Biochemist: What are the two sequences?

Structural biologist: The target is the regulatory protein RecX from Pasteurellaceae: MSSLAFNYIVNLLSRREYSEFELRNKMQEKNFSEEEIDDALSRCQAKNWQSDRRFSENYLNSRVQKGYGVGRIRQELRQLKGVSSDIIDEVLMESEIDWYEMAENLLRKKFPNYNEQQTPKMKQKIWQYMLSHGFRSDEFADLIGQNQSEWD

The starting design is a 94-residue minibinder: MKTLEEVIRLIRRKFRLLSDEGQWFAVDVRNPNDPDKDFILSIDRGSESIELSLEDARYNTVAEAEIPVSDRFEDNVEQIERVLRKFEEEIRKR

The two are predicted to dock like this:
Amino acid sequence: MSSLAFNYIVNLLSRREYSEFELRNKMQEKNFSEEEIDDALSRCQAKNWQSDRRFSENYLNSRVQKGYGVGRIRQELRQLKGVSSDIIDEVLMESEIDWYEMAENLLRKKFPNYNEQQTPKMKQKIWQYMLSHGFRSDEFADLIGQNQSEWD
Amino acid sequence: MKTLEEVIRLIRRKFRLLSDEGQWFAVDVRNPNDPDKDFILSIDRGSESIELSLEDARYNTVAEAEIPVSDRFEDNVEQIERVLRKFEEEIRKR
Repeated sequence: MSSLAFNYIVNLLSRREYSEFELRNKMQEKNFSEEEIDDALSRCQAKNWQSDRRFSENYLNSRVQKGYGVGRIRQELRQLKGVSSDIIDEVLMESEIDWYEMAENLLRKKFPNYNEQQTPKMKQKIWQYMLSHGFRSDEFADLIGQNQSEWD
Repeated sequence: MKTLEEVIRLIRRKFRLLSDEGQWFAVDVRNPNDPDKDFILSIDRGSESIELSLEDARYNTVAEAEIPVSDRFEDNVEQIERVLRKFEEEIRKR
């Protein structure tokens, strides 16, 4: 037995992956009741048509390609996409992403001379950029100015 | 999910977006004419500049801008609003 809520989200899911939170928001905006929403989501999840895990895997890969680090992606999945911390932890643990390599790739792309001698002001600028993109300091800090002479 | 106009109103009302406490935020932006064309707006605040980007549902950048950080809160808000209105024009093309 189909319902208007079920048909609505099946149509959305035919176009792309969604998180459960995203679908709840869209159905609430259409004024479906919580009972209708719960039923539609449960039916799609039972058929594996909706999966926060599959959504998160896709999201993770897309955001990595945009140059974001683990901290930003974790926060986006949790706060923007409503994915549970348990699923996020599992997806990240099972990923084969080298976050140190990703940090160096972003440095190379955005600050091509990052490993050369830098003024304190430029070091701060690079540092803040990398942090704002969700990288941990241990992933990039030692790379900034690494060719710098110590005895000068 | 918010329209871009609703996001613009929230920026004026929520000081945390423009404070040092959060160096960035992202929000889903609704296209009211096409639910398959949702966008992600990202605002990244650095020490000297604010970077804004709009990404489509496939995470391709469709618009971006960079504005200098001003010591005056109102100047930052006004420049962000101006950029977001330009992003609104880009949404209409989609």

Biochemist: What is the site like?

Structural biologist: It is mostly helical and rich in basic residues, including the target's Arg16, Lys26, Arg63, Lys66, Arg72 and Lys81. The binder faces it with strands and loops. Every structure and binding effect here is computed, not measured.

Biochemist: How does p.Trp24Asp, in the binder's first strand, fare?

Structural biologist: It is a poorer predicted binder than the start. Tryptophan rests against the target's Arg72, Gln75 and Glu76, whereas aspartate keeps only Arg72. Their new salt bridge apparently doesn't compensate, and the binder's Glu51 and Glu55 each lose one.

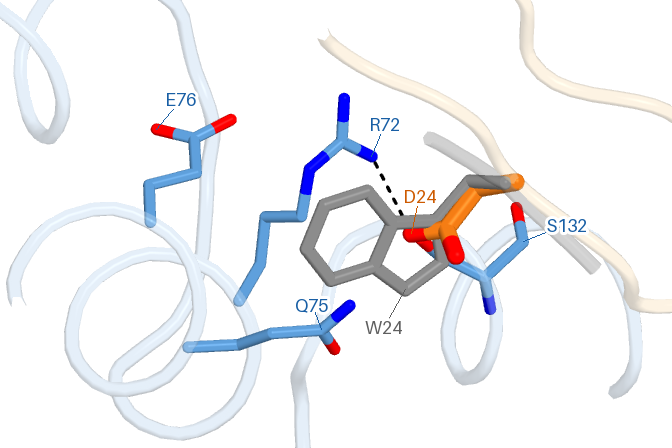
The edit p.Trp24Asp near the target's Arg72, Gln75 and Glu76, with the old side chain gray, the new one orange and target residues blue. Only one of the repeated predictions is pictured each time, with dashes for its possible hydrogen bonds; a bond that most other predictions lack is treated as absent in the text.

Biochemist: And p.Trp24Val?

Structural biologist: That edit is predicted to be neutral. Valine gives up the ring's contacts and touches the target's Ser132 instead, so a large aromatic seems dispensable in the starting design, which we keep.

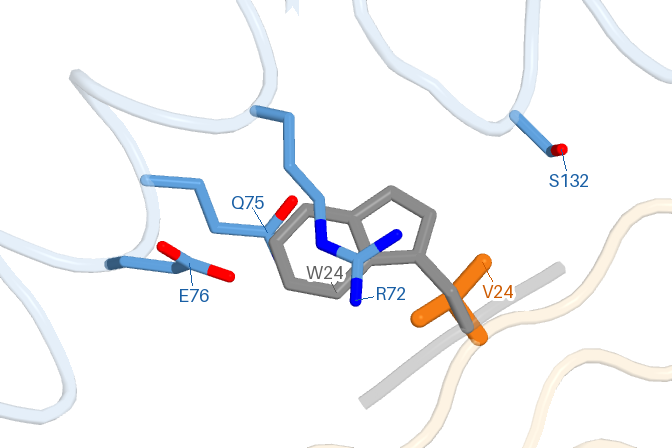
The edit p.Trp24Val with the target's Arg72, Gln75, Glu76 and Ser132.

Biochemist: What about p.Glu55Tyr, in the third strand?

Structural biologist: It is predicted to diminish binding sharply. Glutamate forms salt bridges with the target's Arg63 and Lys66, which uncharged tyrosine cannot do. The mutant's placement is too uncertain to describe its contacts, but the lost charge is a plausible cause.

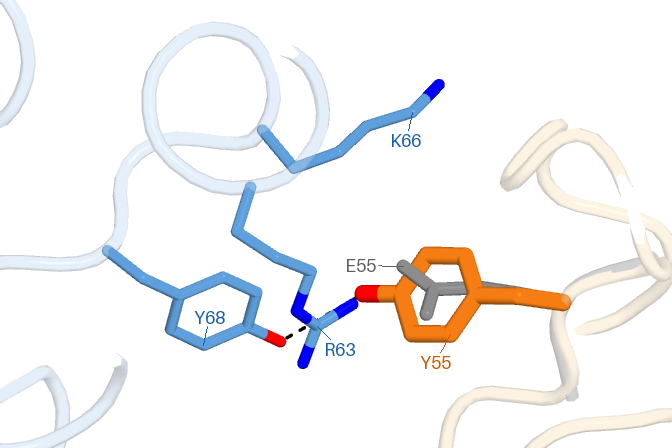
The edit p.Glu55Tyr beside the target's Arg63, Lys66 and Tyr68.

Biochemist: What does p.Ala26Thr do in the first strand?

Structural biologist: It gives a far better predicted binder. Alanine hardly reaches the target, while threonine hydrogen-bonds to its Arg72 and Glu76. A hydroxyl can both donate and accept, which probably suits these oppositely charged neighbours. The binder's Gly22 also gains a backbone-to-backbone hydrogen bond with the target's Ser132. This becomes the best design so far.

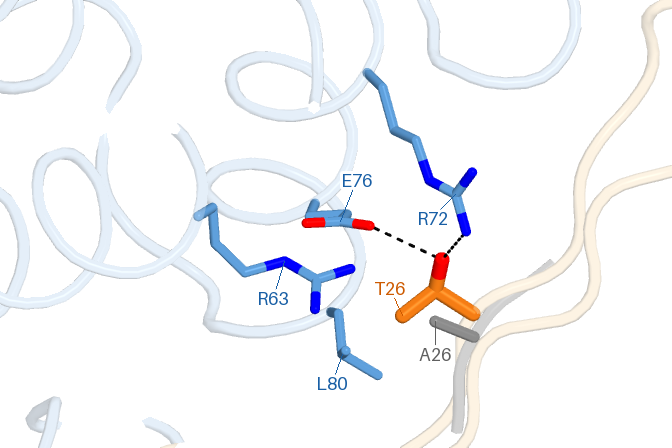
The edit p.Ala26Thr among the target's Arg72, Glu76 and Leu80.

Biochemist: On that background, how is p.Gln23Ser/p.Ile40Gln/p.Ala57Gly?

Structural biologist: The combination is predicted to boost binding, and all three edits are carried forward. In the second strand, isoleucine only grazes the target, but glutamine's amide hydrogen-bonds to the target's Tyr59 and Lys81. Position 23 stays marginal, and loop position 57 largely withdraws from the target's Arg16. Gln40 is a tempting explanation, though no mutant isolates it.

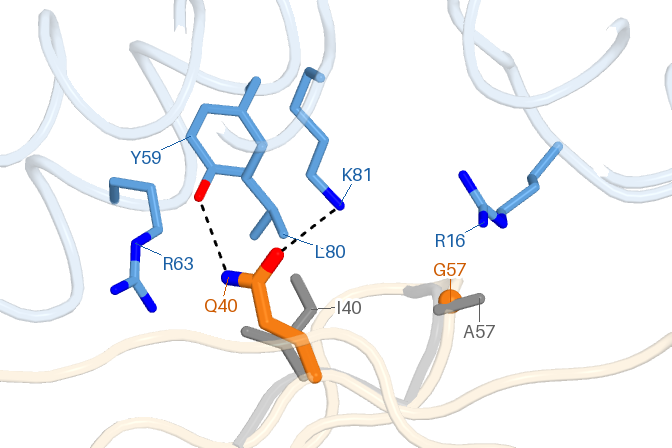
The edits p.Ile40Gln and p.Ala57Gly with the target's Arg16, Tyr59 and Lys81.

Biochemist: What happens with p.Trp24Lys?

Structural biologist: This mutant is a much poorer predicted binder than the best design so far. Tryptophan now lies against the target's Arg72, Gln75 and Ser132; lysine keeps only Arg72, putting positive charges together. The binder's Glu21 and Gly22 lose their hydrogen bonds to the target's Gln124, Gln128 and Ser132. Taken with aspartate and valine, this suggests that position 24 prefers an uncharged side chain.

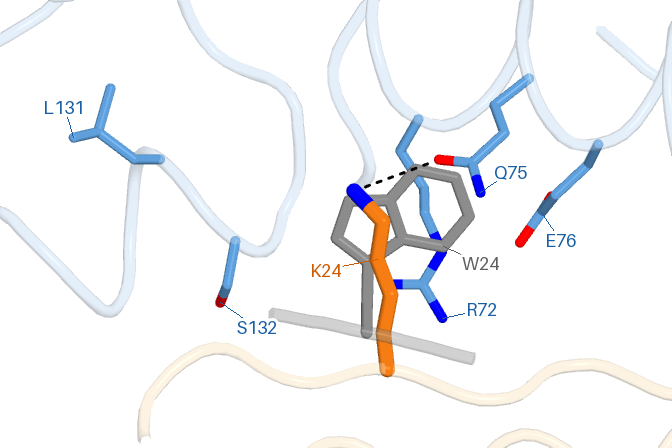
The edit p.Trp24Lys near the target's Arg72, Gln75 and Ser132.

Biochemist: And p.Glu21Asp/p.Glu48Lys/p.Glu51Asp?

Structural biologist: Together they are predicted to be deleterious. The shorter Asp21 still touches the target's Gln128 but loses the hydrogen bond to Gln124. Reversing the charge at loop position 48 removes salt bridges to the target's Lys121 and Lys125, while position 51 stays peripheral. Either loss could matter.

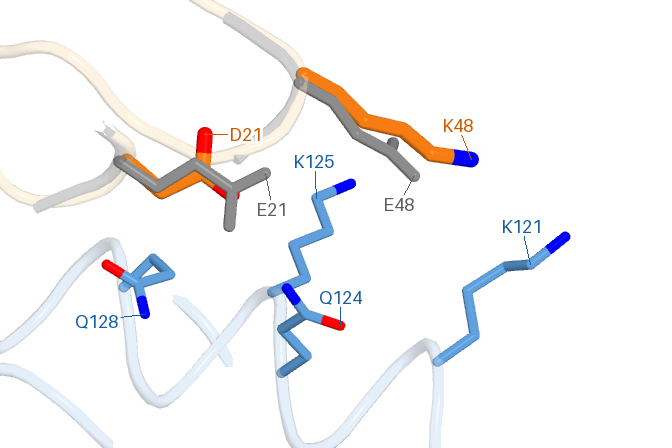
The edits p.Glu21Asp and p.Glu48Lys with the target's Lys121, Gln124, Lys125 and Gln128.

Biochemist: How about p.Leu17Lys, in the second helix?

Structural biologist: Predicted binding is essentially unchanged, so leucine stays. Neither side chain makes lasting contact with the target, which probably explains the indifference.

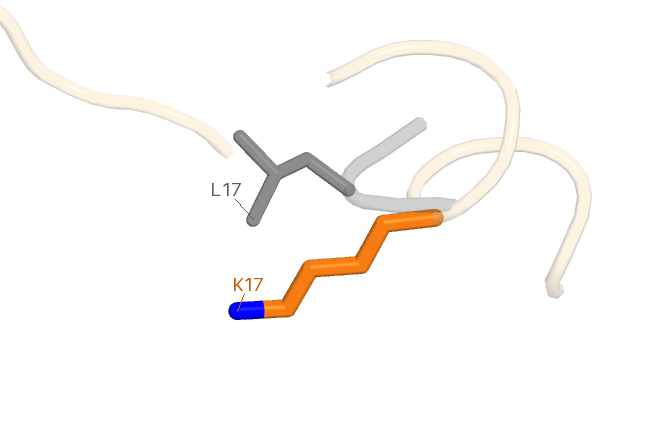
The edit p.Leu17Lys, with no target residue close enough to draw.

Biochemist: What comes of the loop edit p.Asp36Asn?

Structural biologist: It is predicted to be neutral and isn't kept. Aspartate hydrogen-bonds to the target's Tyr8 and touches Leu12. Asparagine retains Leu12 and trades the Tyr8 contact for a backbone hydrogen bond with Tyr18, so the charge appears optional.

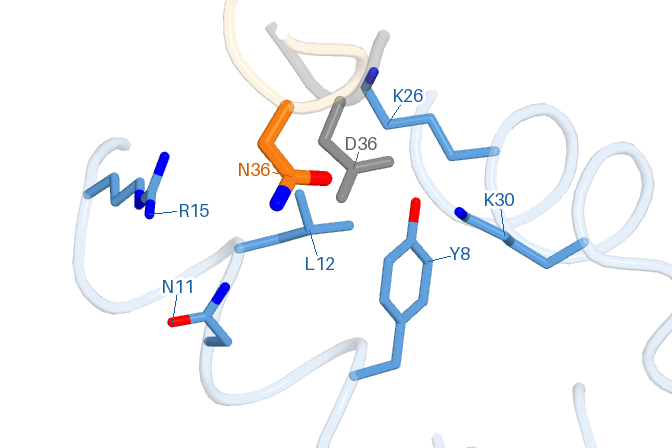
The edit p.Asp36Asn beside the target's Tyr8, Leu12 and Arg15.

Biochemist: And p.Glu21Tyr/p.Arg45Leu/p.Gly46Tyr?

Structural biologist: That set is predicted to diminish binding. Tyr46 reaches the target's Tyr129, Ser132 and His133, which glycine scarcely could, and position 45 remains marginal. But Tyr21 loses glutamate's hold on the target's Gln124 and Gln128, and the binder's Gly22 loses its backbone hydrogen bonds. The added packing seems not to repay those losses.

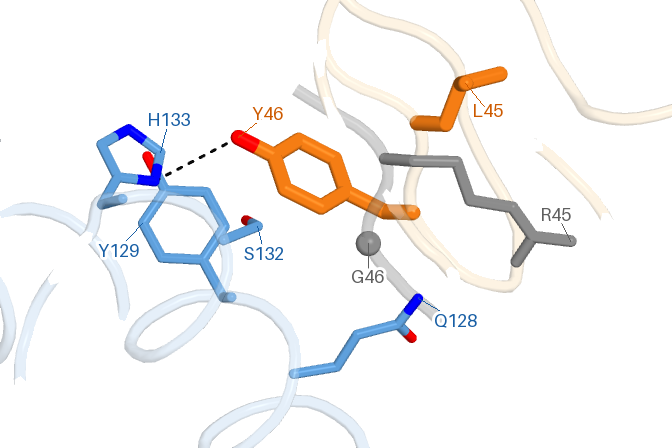
The edits p.Gly46Tyr and p.Arg45Leu with the target's Gln128, Tyr129, Ser132 and His133.

Biochemist: Where does p.Gln40Trp/p.Arg45Ser/p.Tyr59Asn land?

Structural biologist: It is a far poorer predicted binder. Trp40 leans on the target's Lys81 but lacks glutamine's hydrogen bonds to that residue and the target's Tyr59. The binder's own position 59 keeps its contacts and adds a hydrogen bond to the target's Ser62, while position 45 contributes little. Gly22 again loses its backbone bonds. Bulk at position 40 may be responsible, but the edits aren't separated.

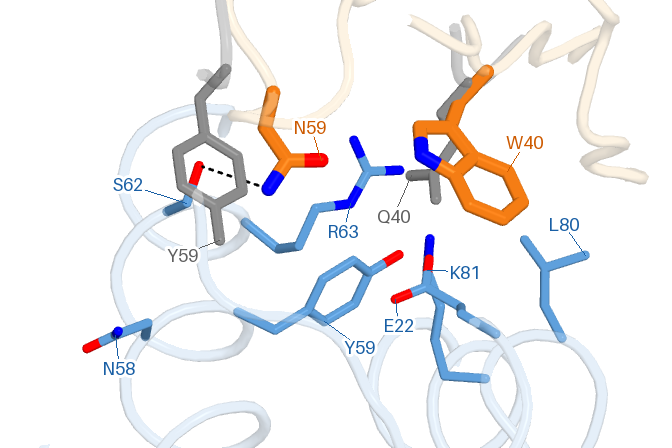
The edits p.Tyr59Asn and p.Gln40Trp with the target's Tyr59, Ser62 and Lys81.

Biochemist: What about p.Met1Asp/p.Thr26Arg/p.Asp34Glu?

Structural biologist: Predicted binding is diminished. Asp1 gains a salt bridge to the target's Lys26, and Glu34 loses a faint contact with Arg15. The binder's Arg26 reaches the target's Tyr59, but gives up threonine's hydrogen bonds to Arg72 and Glu76 and sits near the like-charged Arg63. Hydrogen bonds from the binder's Glu21 and Gly22 go too. Position 26 is a likely culprit, though not an isolated one.

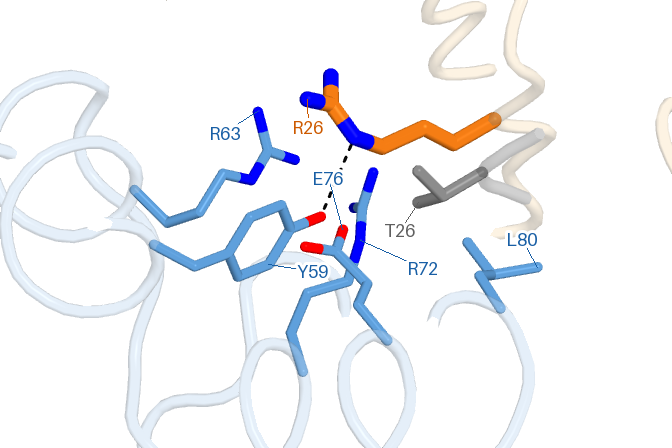
The edit p.Thr26Arg among the target's Tyr59, Arg63, Arg72 and Glu76.

Biochemist: How does p.Arg30Lys do, in the first strand?

Structural biologist: It is neither a better nor a poorer predicted binder. Arginine forms a salt bridge with the target's Glu29 that lysine doesn't maintain, so that bridge seems to add little. Arginine stays.

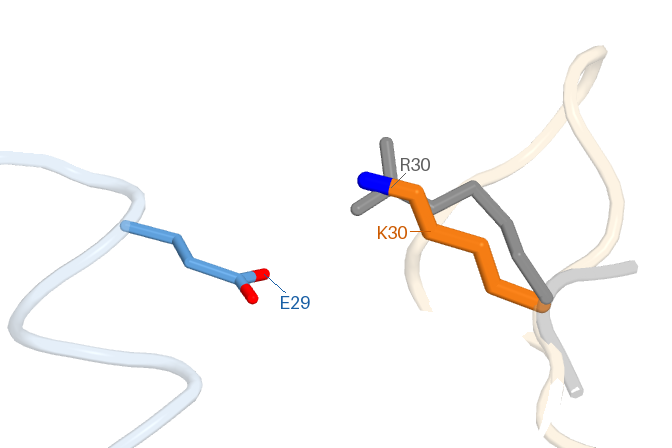
The edit p.Arg30Lys near the target's Glu29.

Biochemist: And p.Asp28Asn/p.Arg30Asp/p.Ile43Asn?

Structural biologist: This mutant is a poorer predicted binder. Asn28 removes a like-charge pairing with the target's Glu22, but reduces the salt bridge with Lys81 to a hydrogen bond. Asp30 loses the target's Glu29, as does the binder's Met1, and position 43 remains barely involved. The weaker Lys81 pairing may contribute, as may the added acid near Glu29.

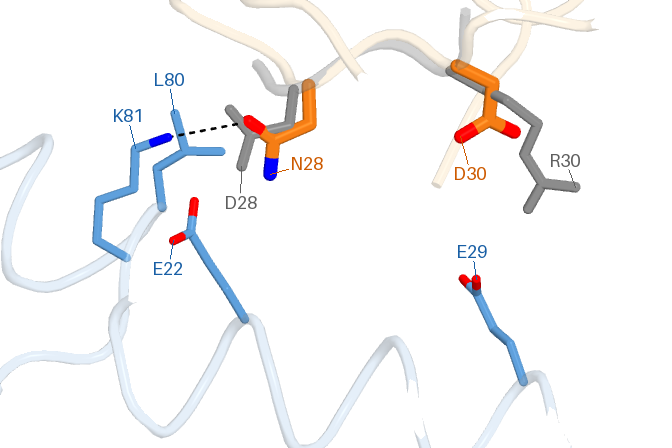
The edits p.Asp28Asn and p.Arg30Asp with the target's Glu22, Glu29 and Lys81.

Biochemist: What does p.Glu51Leu do, in the third strand?

Structural biologist: It is predicted to be neutral and isn't adopted. Both side chains merely brush the target's Tyr129 and His133, so their chemistry probably matters little.

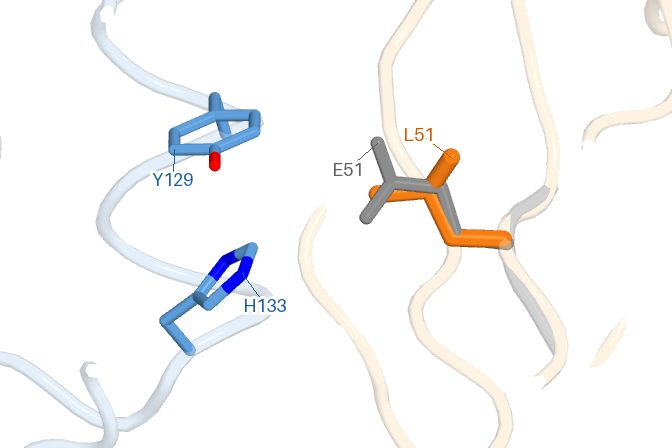
The edit p.Glu51Leu beside the target's Tyr129 and His133.

Biochemist: How about p.Glu21His/p.Pro35Ala/p.Thr61Glu, all in loops?

Structural biologist: They are predicted to be strongly deleterious. His21 contacts the target's Gln75 and Gln79 instead of Gln124 and Gln128, and the binder's Gly22 loses its backbone bonds, suggesting a shifted pose. Glu61 turns a hydrogen bond to the target's Lys66 into a salt bridge, and position 35 stays marginal. No single edit can be blamed.

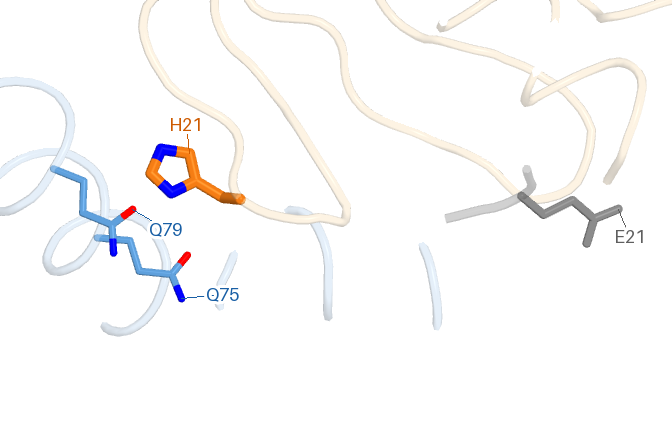
The edit p.Glu21His near the target's Gln75 and Gln79, with the old binder laid onto the new pose.

Biochemist: And p.Asp38Tyr, in the second strand?

Structural biologist: It is predicted to diminish binding greatly. Aspartate forms salt bridges with the target's Arg16 and Lys26. Tyrosine lies against Lys26 and hydrogen-bonds to Glu29 but offers no counter-charge, which this basic patch seems to need. The binder's Met1 and Glu21 lose contacts as well.

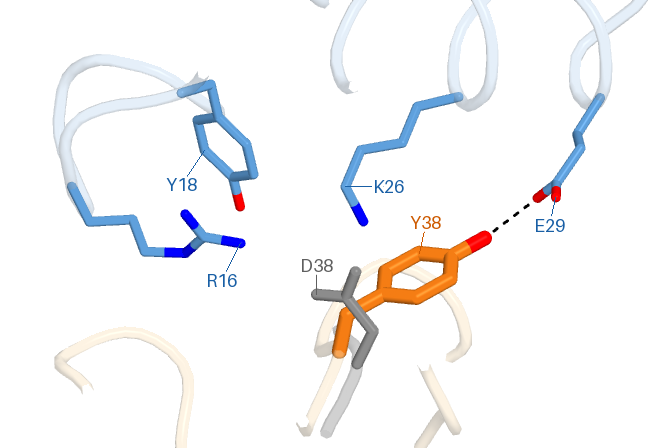
The edit p.Asp38Tyr among the target's Arg16, Lys26 and Glu29.

Biochemist: What about p.Arg30Gln?

Structural biologist: The predicted effect is neutral. Like lysine, glutamine drops arginine's salt bridge to the target's Glu29 at no evident cost.

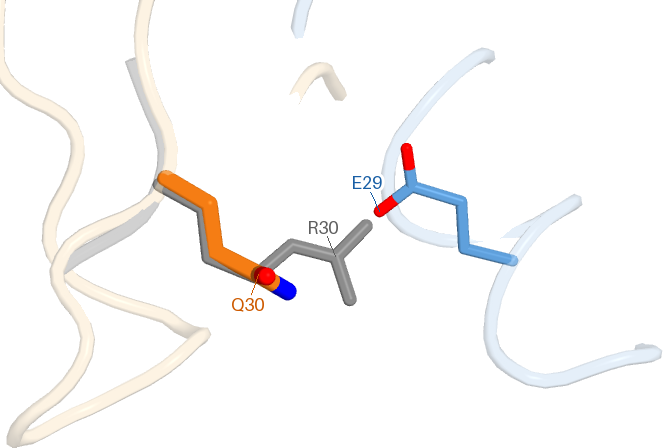
The edit p.Arg30Gln near the target's Glu29.

Biochemist: Which design is best overall?

Structural biologist: The one carrying p.Gln23Ser/p.Ala26Thr/p.Ile40Gln/p.Ala57Gly. It is a far better predicted binder than the start, with a confidently modelled interface.

Its sequence is: MKTLEEVIRLIRRKFRLLSDEGSWFTVDVRNPNDPDKDFQLSIDRGSESIELSLEDGRYNTVAEAEIPVSDRFEDNVEQIERVLRKFEEEIRKR

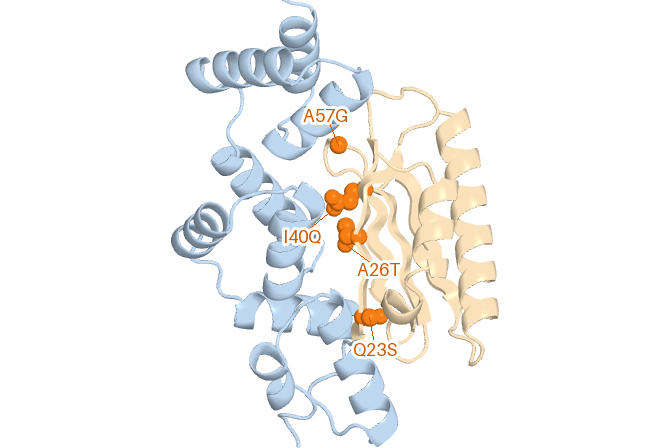
The final complex, with the target pale blue, the binder pale orange and side chains that differ from the start as orange spheres.

Biochemist: So what does this target want from a binder?

Structural biologist: The predictions favor acids facing its basic patches: the binder's Asp38 against Arg16 and Lys26, and Glu55 against Arg63 and Lys66. They also favor a small hydroxyl side chain at binder position 26, bridging the target's Arg72 and Glu76, and an uncharged residue at 24.

Combined edits give more tentative support to the binder's Glu21, Asp28, Gln40 and Glu48. The backbone bonds from its Gly22 to the target's Gln128 and Ser132 look worth preserving, since many poorer predicted binders lose them. Binder positions 17, 30, 36 and 51 tolerate the single edits tried.

The predictions argue against replacing Asp38 or Glu55 with an aromatic, placing positive charge beside the target's arginines, or gaining packing at the expense of established hydrogen bonds.